# Swapping side chains on a minibinder for an AbiEii/AbiGii toxin family protein

The target is a nucleotidyl transferase of the AbiEii/AbiGii toxin family from Burkholderiales.

Target sequence: MSRNIAASVRARLKNMISPAADFNLLTTRFGLERLLYRLSISRHGQSFLLKGALLFTLWYQDRQRPTRDVDLLACSPTDVDHLVALFREVCEMDVDDGVSFDPESVRGVGLNTAKAGVVRITLLGDLARARLPIQIDIGHGDAVTPGPMSVTFPCLLDDLPPPRLMAYPKPTVIAEKLHAIWSHGMTNTRMKDFYDLDILLHDEEIDVAELHPAIEATFANRGTSPPSALGGALPVGLTEAFGQHPIKASMWAAFLKKNHVPPTPFVEVIERLVVSLRRLSVL

Starting binder: SNKEKKKKFVEVLIKGIVKFADSDDPKFEDQAQKLARSLMKIYLQFMETGGKDKERVKELIQEAREFDFDPENKKAANKFLDKVEKELDKVEN

Computed backbone of the complex, before any changes:
């Protein structure tokens, strides 16, 4: 790898610094992008679906929240040792983009979850002597409805080839966030899901005919009674009482402050979500 | 007073709930969310009985300790749960 390319890339990223994106965030984002590119052109490129917060980078560039990790769904069951070997192969690929990834740094561990096991892969990249720690969480066994979609992940630098990946469709992302609200009830602490749904449910591209099967498939896959089982009643996690609860309001305020979002009352977000879900015939 | 002991217990719970729900450390964010939900469950149970069923609350604390956290996260979680249990023990049934 040419040191002239790495120094040039580092300088170009430095010119992109803004109040919304410091240098560490930009270099981390660049490292994730360049690793995803290697994965996408490898023999394993069709073995995973992109999911999670990086999809908002793809869909909603102006309204995304920062993320530092990669979430993937493996298309078939696999184990830690296989995934470590796979990502070592990805790290060994020689791409002329200024980043190197250390195959010897690849580590894997199984994480405990309430559903099918998640494997966490960690590895180290380097860009002009800047160390780039990368974390990748890999699950399997989720319902993906209507099916995986082909996407082009955006590049920070215009002259680099973009990752072309398979990804979760918007209906599945909505279904999974709704499932978290239904399943956690009053104990729900995932303020990011309310924020993300407020964006997703106002997306004009959402097709009701695709959304309803996605909700049915995800809820069934996870053993949760579908929203229709409530007969028009609100789930606990979307009630006015939930939105007005002082602890929920405190968590929401902390979430907004952390993400540099102007304060809004949590109960108003709950009201908007209910209106949207009724418009989409989910409630 | 017992009222003040109950108030202090609730304050410890609320601080933990907000802290762990707001964690942005990618190393353990998912496990911090799980702890925050467990603390929220403890809070809701305590408030439902007005602090009169400490045994039920202790059961929920033990359930939270049994989560299979990563070793580093388990140490931090148990340290906080020790604080929660210590404050609960001060409350009179």
């Amino acid at each position: 790898m040419s040191r002239n390319i790495a120094a040039s890339v580092r300088a170009r990223l430095k010119n992109m610094i803004s109040p919304a994106a410091d240098f560490n965030l930009l270099t981390t984002r660049f490292g994730l992008e360049r690793l995803l590119y290697r994965l996408s052109i490898s023999r394993h490129g069709q073995s995973f679906l992109l999911k999670g917060a990086l999809l908002f980078t793809l869909w909603y560039q102006d309204r995304q929240r920062p993320t530092r990790d990669v979430d993937l769904l493996a298309c078939s069951p696999t184990d830690v040792d296989h995934l470590v070997a796979l990502f070592r192969e990805v790290c060994e690929m020689d791409v002329d983009d200024g980043v190197s990834f250390d195959p010897e740094s690849v580590r894997g561990v199984g994480l405990n979850t309430a559903k099918a096991g998640v494997v966490r892969i960690t590895l180290l990249g380097d860009l002009a002597r800047a160390r780039l720690p990368i974390q990748i969480d890999i699950g399997h066994g989720d319902a993906v409805t209507p099916g995986p979609m082909s996407v082009t992940f955006p590049c920070l630098l215009d002259d680099l080839p973009p990752p072309r990946l398979m990804a979760y469709p918007k209906p599945t992302v909505i279904a999974e966030k709704l499932h978290a609200i239904w399943s956690h009830g009053m104990t729900n602490t995932r303020m990011k899901d309310f924020y993300d749904l407020d964006i997703l449910l106002h997306d004009e591209e959402i097709d009701v005919a695709e959304l309803h099967p996605a909700i049915e498939a995800t809820f069934a896959n996870r053993g949760t009674s579908p929203p229709s089982a409530l007969g028009g009643a609100l789930p606990v996690g979307l009630t006015e009482a939930f939105g007005q609860h002082p602890i929920k309001a405190s968590m929401w305020a902390a979430f907004l402050k952390k993400n540099h979002v102007p304060p809004t009352p949590f109960v108003e977000v709950i009201e908007r979500l209910v209106v949207s879900l009724r418009r989409l015939s989910v409630l | 007073s017992n009222k003040e002991k109950k108030k202090k217990f609730v304050e410890v719970l609320i601080k933990g709930i907000v802290k762990f729900a707001d964690s942005d450390d990618p190393k353990f964010e998912d496990q911090a969310q799980k702890l925050a939900r467990s603390l929220m469950k403890i809070y809701l149970q305590f408030m439902e009985t007005g602090g009169k069923d400490k045994e039920r609350v202790k059961e929920l604390i033990q359930e939270a300790r049994e989560f299979d956290f990563d070793p580093e996260n388990k140490k931090a979680a148990n340290k906080f749960l020790d604080k929660v249990e210590k404050e609960l023990d001060k409350v009179e049934n």

Every structure and binding effect here is predicted by computer, not measured.

## Ile14→Leu

Problem: Binder Ile14, in helix 1, rests on target Ile247. Is Ile14→Leu a swap to keep, to cut, or to shrug at?

Solution: Shrug; predicted binding is flat, so Ile14 stays. Leucine, similarly hydrophobic, still meets Ile247, though binder Ile17 loses that contact and binder Ala21 leaves target Met251.

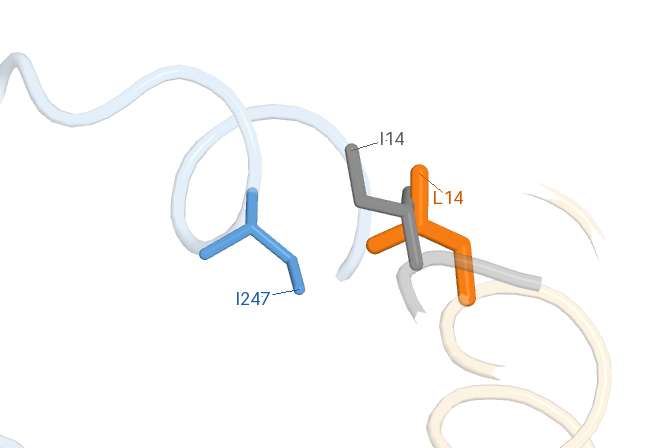
Ile14→Leu beside target Ile247, with the old side chain gray, the new one orange and the target blue. The close-ups each come from a single predicted structure, whose polar contacts are dashed; only those that persist from model to model count as bonds in the text.

## Arg37→Glu

Problem: Binder Arg37, in helix 2, lies against target His184 and Thr189. Is the Arg37→Glu mutant stronger or weaker than the best design so far?

Solution: Neither; it is predicted to bind about equally and is set aside. Glutamate hydrogen-bonds to His184, perhaps offsetting the lost packing.

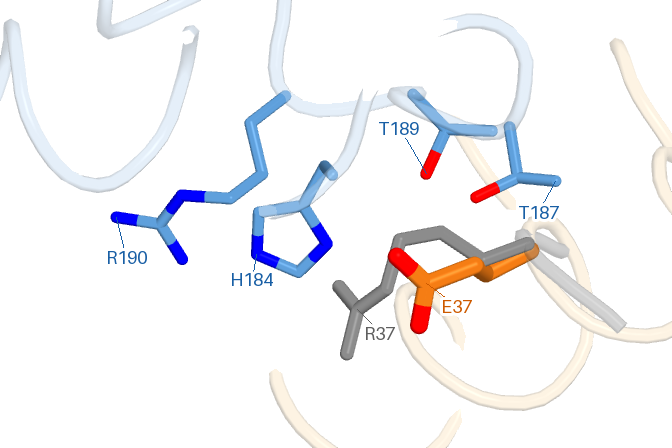
Arg37→Glu near target His184, Thr187 and Thr189.

## Lys34→Glu

Problem: Binder Lys34, in helix 2, has no lasting target contact. What does Lys34→Glu do to binding strength?

Solution: Predicted strength increases, and the swap is kept. Glu34 packs against target Ala114, while binder Arg37 gains a hydrogen bond to target Thr187. A negative charge may better suit the loop bearing target Lys115.

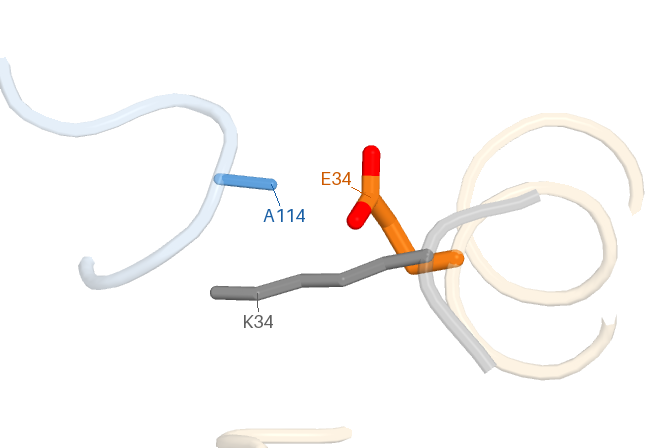
Lys34→Glu beside target Ala114.

## Ala36→Asn

Problem: Binder Ala36, in helix 2, sits against target Thr189. Would Ala36→Asn raise or lower binding?

Solution: Lower it, by the prediction, so alanine stays. Asparagine still touches Thr189, but binder Asp22 and Asp24 lose salt bridges to target Lys258. The larger side chain may nudge the binder out of position.

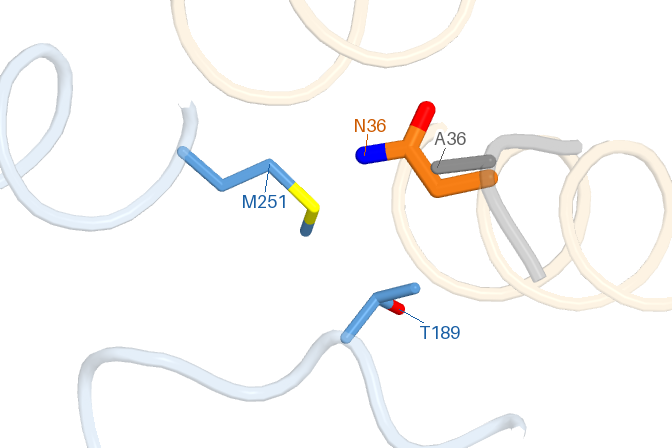
Ala36→Asn near target Thr189 and Met251.

## Ala21→Gln/Ala36→Ser/Met40→Glu

Problem: Binder Ala21, in helix 1, touches target Met251; in helix 2, Ala36 meets target Thr189 and Met40 meets target Thr187 and Ile247. Does Ala21→Gln/Ala36→Ser/Met40→Glu favor or disfavor binding?

Solution: It strongly disfavors predicted binding and is dropped. The mutant cannot be placed reliably on the target, so its contacts are unknown. Burying a charge at position 40 is one possible cause.

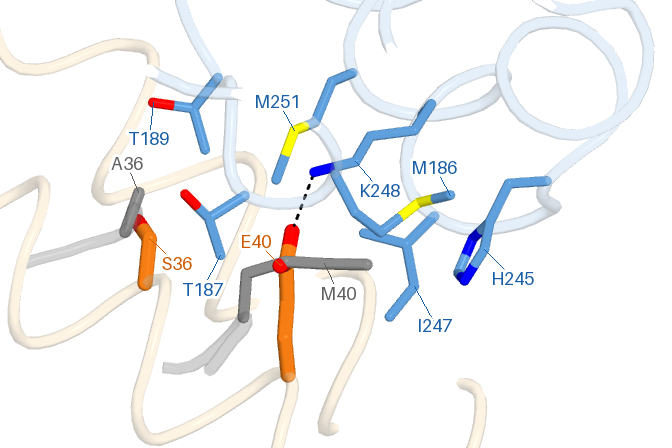
Met40→Glu and Ala36→Ser near target Thr187, Thr189 and Ile247.

## Val18→Glu/Gln33→Lys/Arg37→Lys

Problem: Binder Val18, in helix 1, grazes target Ser250, Met251 and Ala254. In helix 2, Gln33 and Arg37 hydrogen-bond to target Thr189 and Thr187, respectively. What is your call on Val18→Glu/Gln33→Lys/Arg37→Lys: keep, cut, or indifferent?

Solution: Cut; computed binding is far worse. No trustworthy bound arrangement emerges, though new charges at positions 18 and 33 may fit their largely uncharged partners poorly.

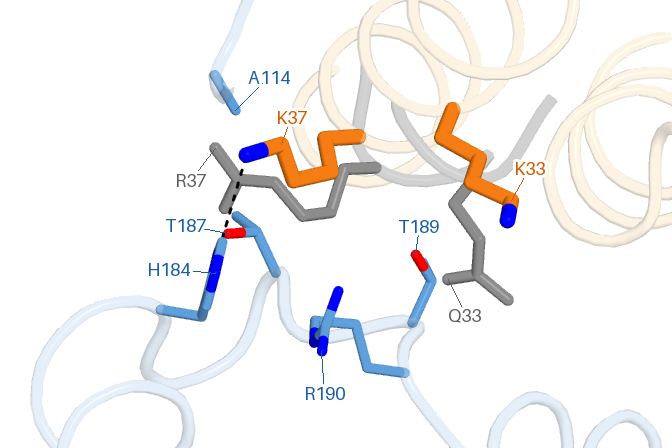
Arg37→Lys and Gln33→Lys near target His184, Thr187, Thr189 and Arg190.

## Asp30→Glu/Met40→Gln/Tyr43→Phe

Problem: Along binder helix 2, Asp30 forms salt bridges with target Lys115 and Arg120, Met40 touches target Thr187 and Ile247, and Tyr43 touches target His245 and Ile247. Does Asp30→Glu/Met40→Gln/Tyr43→Phe make a stronger binder or a weaker one?

Solution: A much weaker one is predicted, and it is discarded. Glu30 loses the salt bridges, Gln40 leaves Ile247 and hydrogen-bonds to target Thr187 and Lys248, and Phe43 retains tyrosine's partners. That points to position 30 or 40 without separating them.

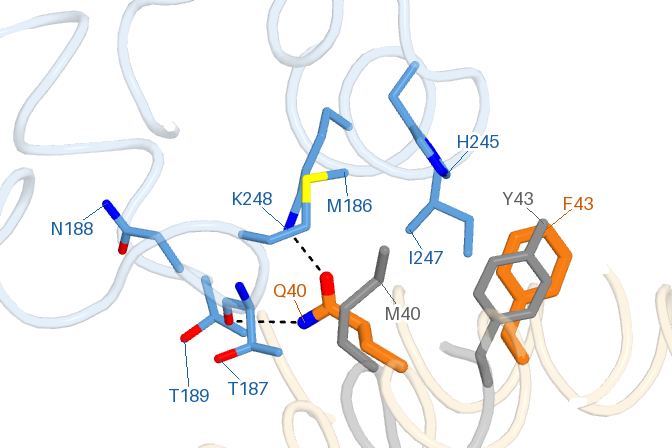
Met40→Gln and Tyr43→Phe near target Thr187, His245, Ile247 and Lys248.

## Ala21→Ser/Asp22→Asn/Arg37→Glu

Problem: Binder Ala21 touches target Met251, its helix 1 neighbor Asp22 pairs with target Lys258, and binder Arg37 contacts target His184, Thr187 and Thr189. How does Ala21→Ser/Asp22→Asn/Arg37→Glu affect binding?

Solution: Modelled binding strengthens, and all three swaps carry forward. Ser21 retains Met251, and Glu37 hydrogen-bonds to His184. Asn22 gives up the salt bridge but bonds to the backbone of target Met251 and Phe255. Its amide can donate hydrogen bonds, unlike aspartate, which plausibly contributes.

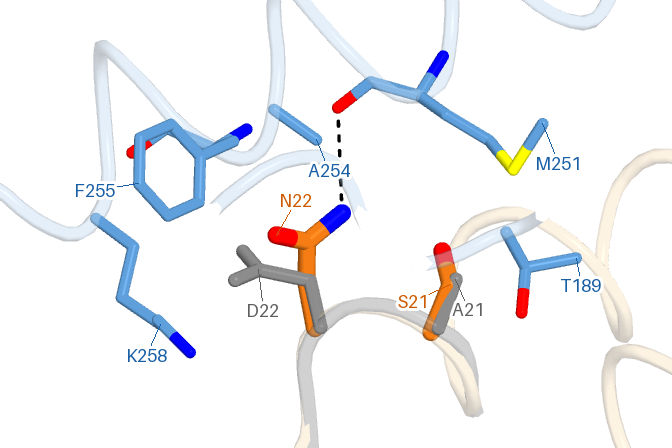
Asp22→Asn and Ala21→Ser near target Met251, Phe255 and Lys258.

## Asn22→Asp/Met40→Ala/Ala76→Lys

Problem: Binder Asn22 holds those backbone bonds, Met40 rests on target Thr187 and Ile247, and Ala76, in binder helix 4, has no steady target partner. Should Asn22→Asp/Met40→Ala/Ala76→Lys raise or lower binding?

Solution: It is expected to lower it sharply, so the mutant is rejected. Asp22 trades the backbone bonds for a salt bridge to target Lys258, Ala40 reaches only Thr187, and Lys76 stays unengaged. Lost bonding and lost bulk probably both matter.

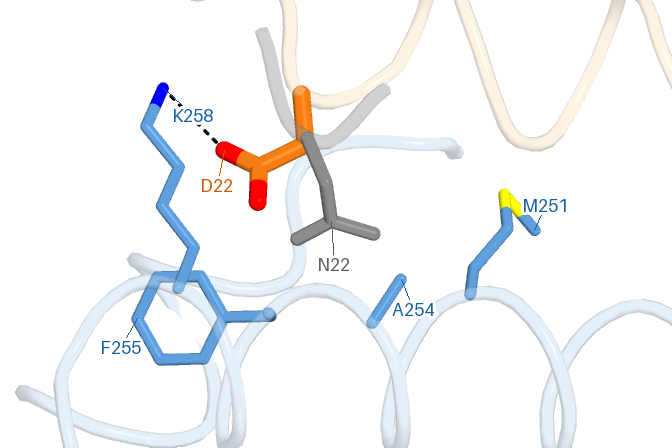
Asn22→Asp near target Met251, Phe255 and Lys258.

## Leu44→Phe

Problem: Binder Leu44, in helix 2, leans on target Met186. Does Leu44→Phe help or hinder binding?

Solution: Neither, in the prediction, so leucine stays. The ring keeps Met186 and adds target Thr187 and His245, but these extra contacts apparently bring little net benefit.

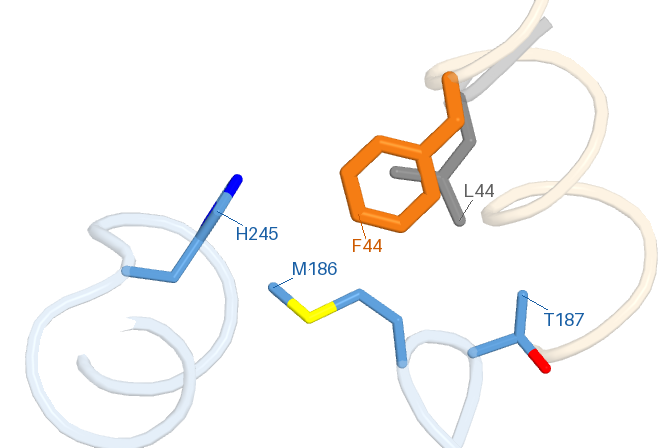
Leu44→Phe near target Met186, Thr187 and His245.

## Ile14→Ala/Lys27→Asn/Glu37→Arg

Problem: Binder Ile14 touches target Ile247, Lys27 in a binder loop has no stable target contact, and Glu37 bonds to target His184. Would you keep or cut Ile14→Ala/Lys27→Asn/Glu37→Arg, or be indifferent?

Solution: Keep; predicted binding improves, making this the best design so far. Ala14 still meets Ile247, Asn27 brushes target Gln135, and Arg37 lies against His184 and regains its hydrogen bond to target Thr187. Binder Met40 shifts from target Ile247 to Lys248. Arginine and glutamate tie at position 37 in the earlier single swap, so the gain may depend on the combination.

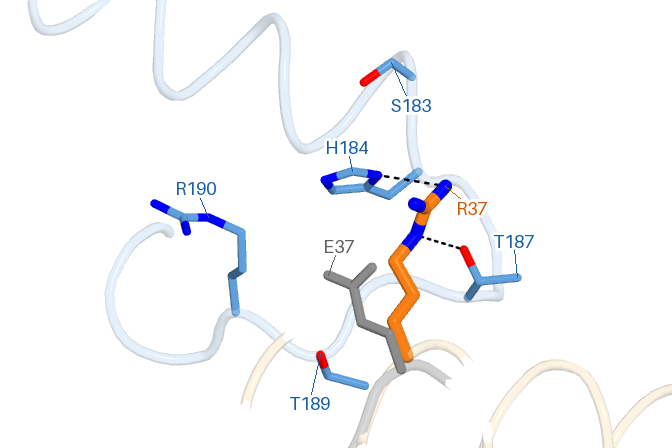
Glu37→Arg near target His184 and Thr187.

## Pro26→Ala/Met47→Glu/Gln62→Glu

Problem: Binder loop residue Pro26 skims target Gln135, while Met47 and Gln62, in binder helices 2 and 3, make no persistent target contact. Is the Pro26→Ala/Met47→Glu/Gln62→Glu mutant stronger or weaker?

Solution: Neither; computed binding is about the same, and the swaps are not adopted. Their contacts are unchanged, suggesting these positions are peripheral.

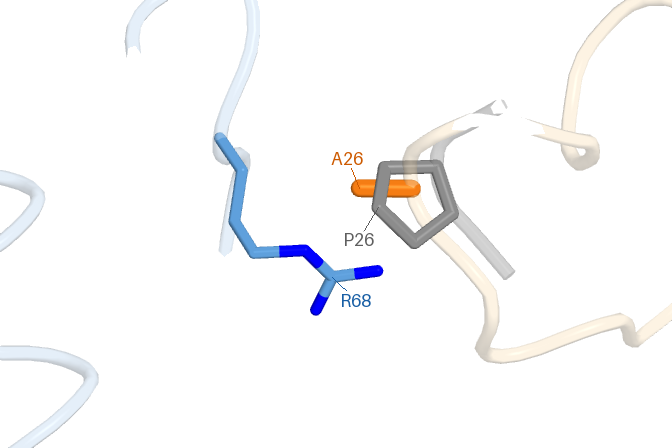
Pro26→Ala with target Arg68.

## Val18→Glu/Asn22→Glu/Arg37→Lys

Problem: Binder Val18 touches target Ser250 and Met251, Asn22 bonds to the target backbone, and Arg37 bonds to target Thr187. What impact does Val18→Glu/Asn22→Glu/Arg37→Lys have?

Solution: Predicted binding strength decreases, and the mutant is dropped. Glu18 hydrogen-bonds to Ser250, Glu22 pairs with target Lys258, and Lys37 bonds to target His184. These seemingly fail to repay the lost Met251 packing and the bonds to the backbone and Thr187.

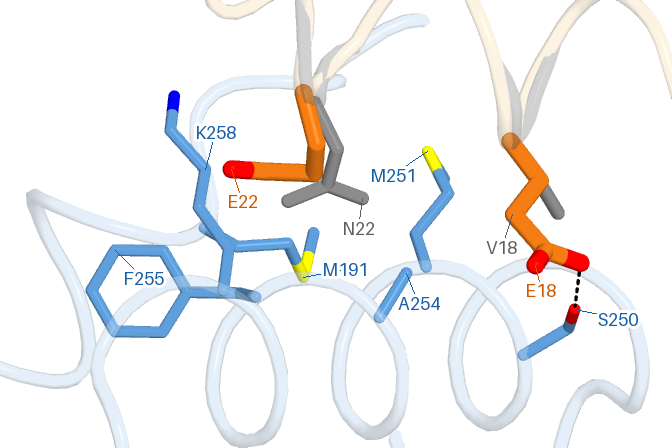
Asn22→Glu and Val18→Glu near target Ser250, Met251, Ala254 and Lys258.

## Ser21→Trp/Asn22→Val/Asp68→Tyr

Problem: Binder Ser21 touches target Met251, Asn22 bonds to the target backbone, and binder loop residue Asp68 hydrogen-bonds to target Asn112. Would Ser21→Trp/Asn22→Val/Asp68→Tyr raise or lower binding?

Solution: Lower it greatly, according to the prediction, so none is kept. Trp21 spreads across target Thr189, Met191, Met251 and Phe255, Val22 touches only target Ala254, and Tyr68 moves to target Val109, Leu111 and Arg120. Hydrogen bonds from binder positions 22, 33 and 68 vanish, probably outweighing the added packing.

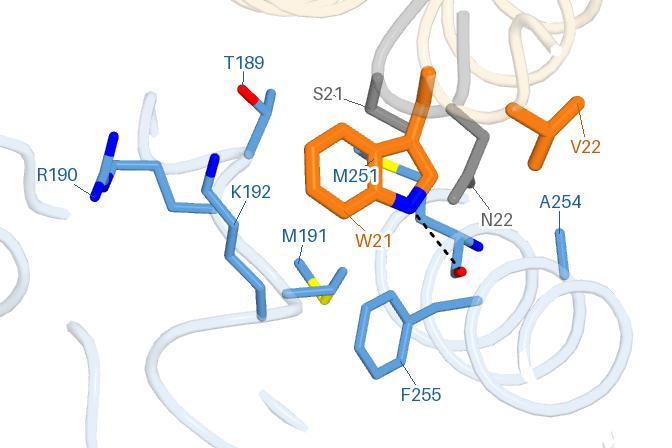
Ser21→Trp and Asn22→Val near target Thr189, Met191, Met251 and Phe255.

## What this target wants

The best design overall carries Ile14→Ala/Ala21→Ser/Asp22→Asn/Lys27→Asn/Lys34→Glu and is predicted to bind far better than the start.

Final binder: SNKEKKKKFVEVLAKGIVKFSNSDDPNFEDQAQELARSLMKIYLQFMETGGKDKERVKELIQEAREFDFDPENKKAANKFLDKVEKELDKVEN

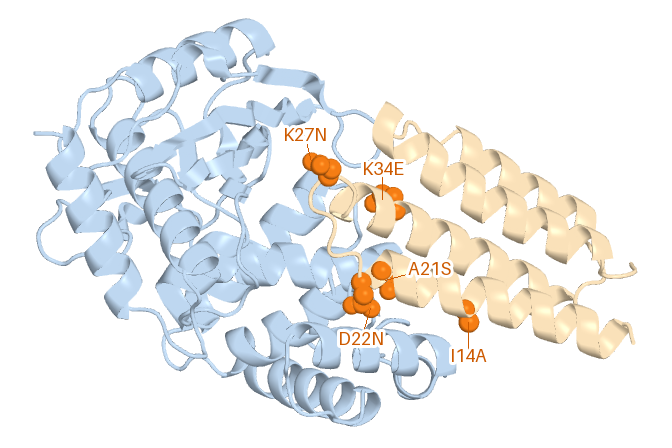
The final complex, with the target pale blue, the binder pale orange and side chains that differ from the start as orange spheres.

On binder helix 1, the predictions favor small residues at 14 and 21 and hydrophobic Ile17 and Val18 against the target helix bearing Ile247 and Met251. Binder Asn22 supplies an amide for that helix's backbone.

On binder helix 2, they favor acidic Asp30 by target Lys115 and Arg120, and Glu34 by target Ala114. Binder Gln33 and Arg37 hydrogen-bond to target Thr189 and Thr187, though glutamate also serves at 37. A small Ala36, a long hydrophobic Met40, an aromatic Tyr43 and leucine or phenylalanine at 44 complete this face, while binder Asp68 holds target Asn112.

The predictions discourage enlarging Ala36, replacing Met40, charging positions 18 or 33, putting bulk at 21 and giving up Asn22. Of these warnings, only the first rests on a single swap; the rest are inferred from combined mutants.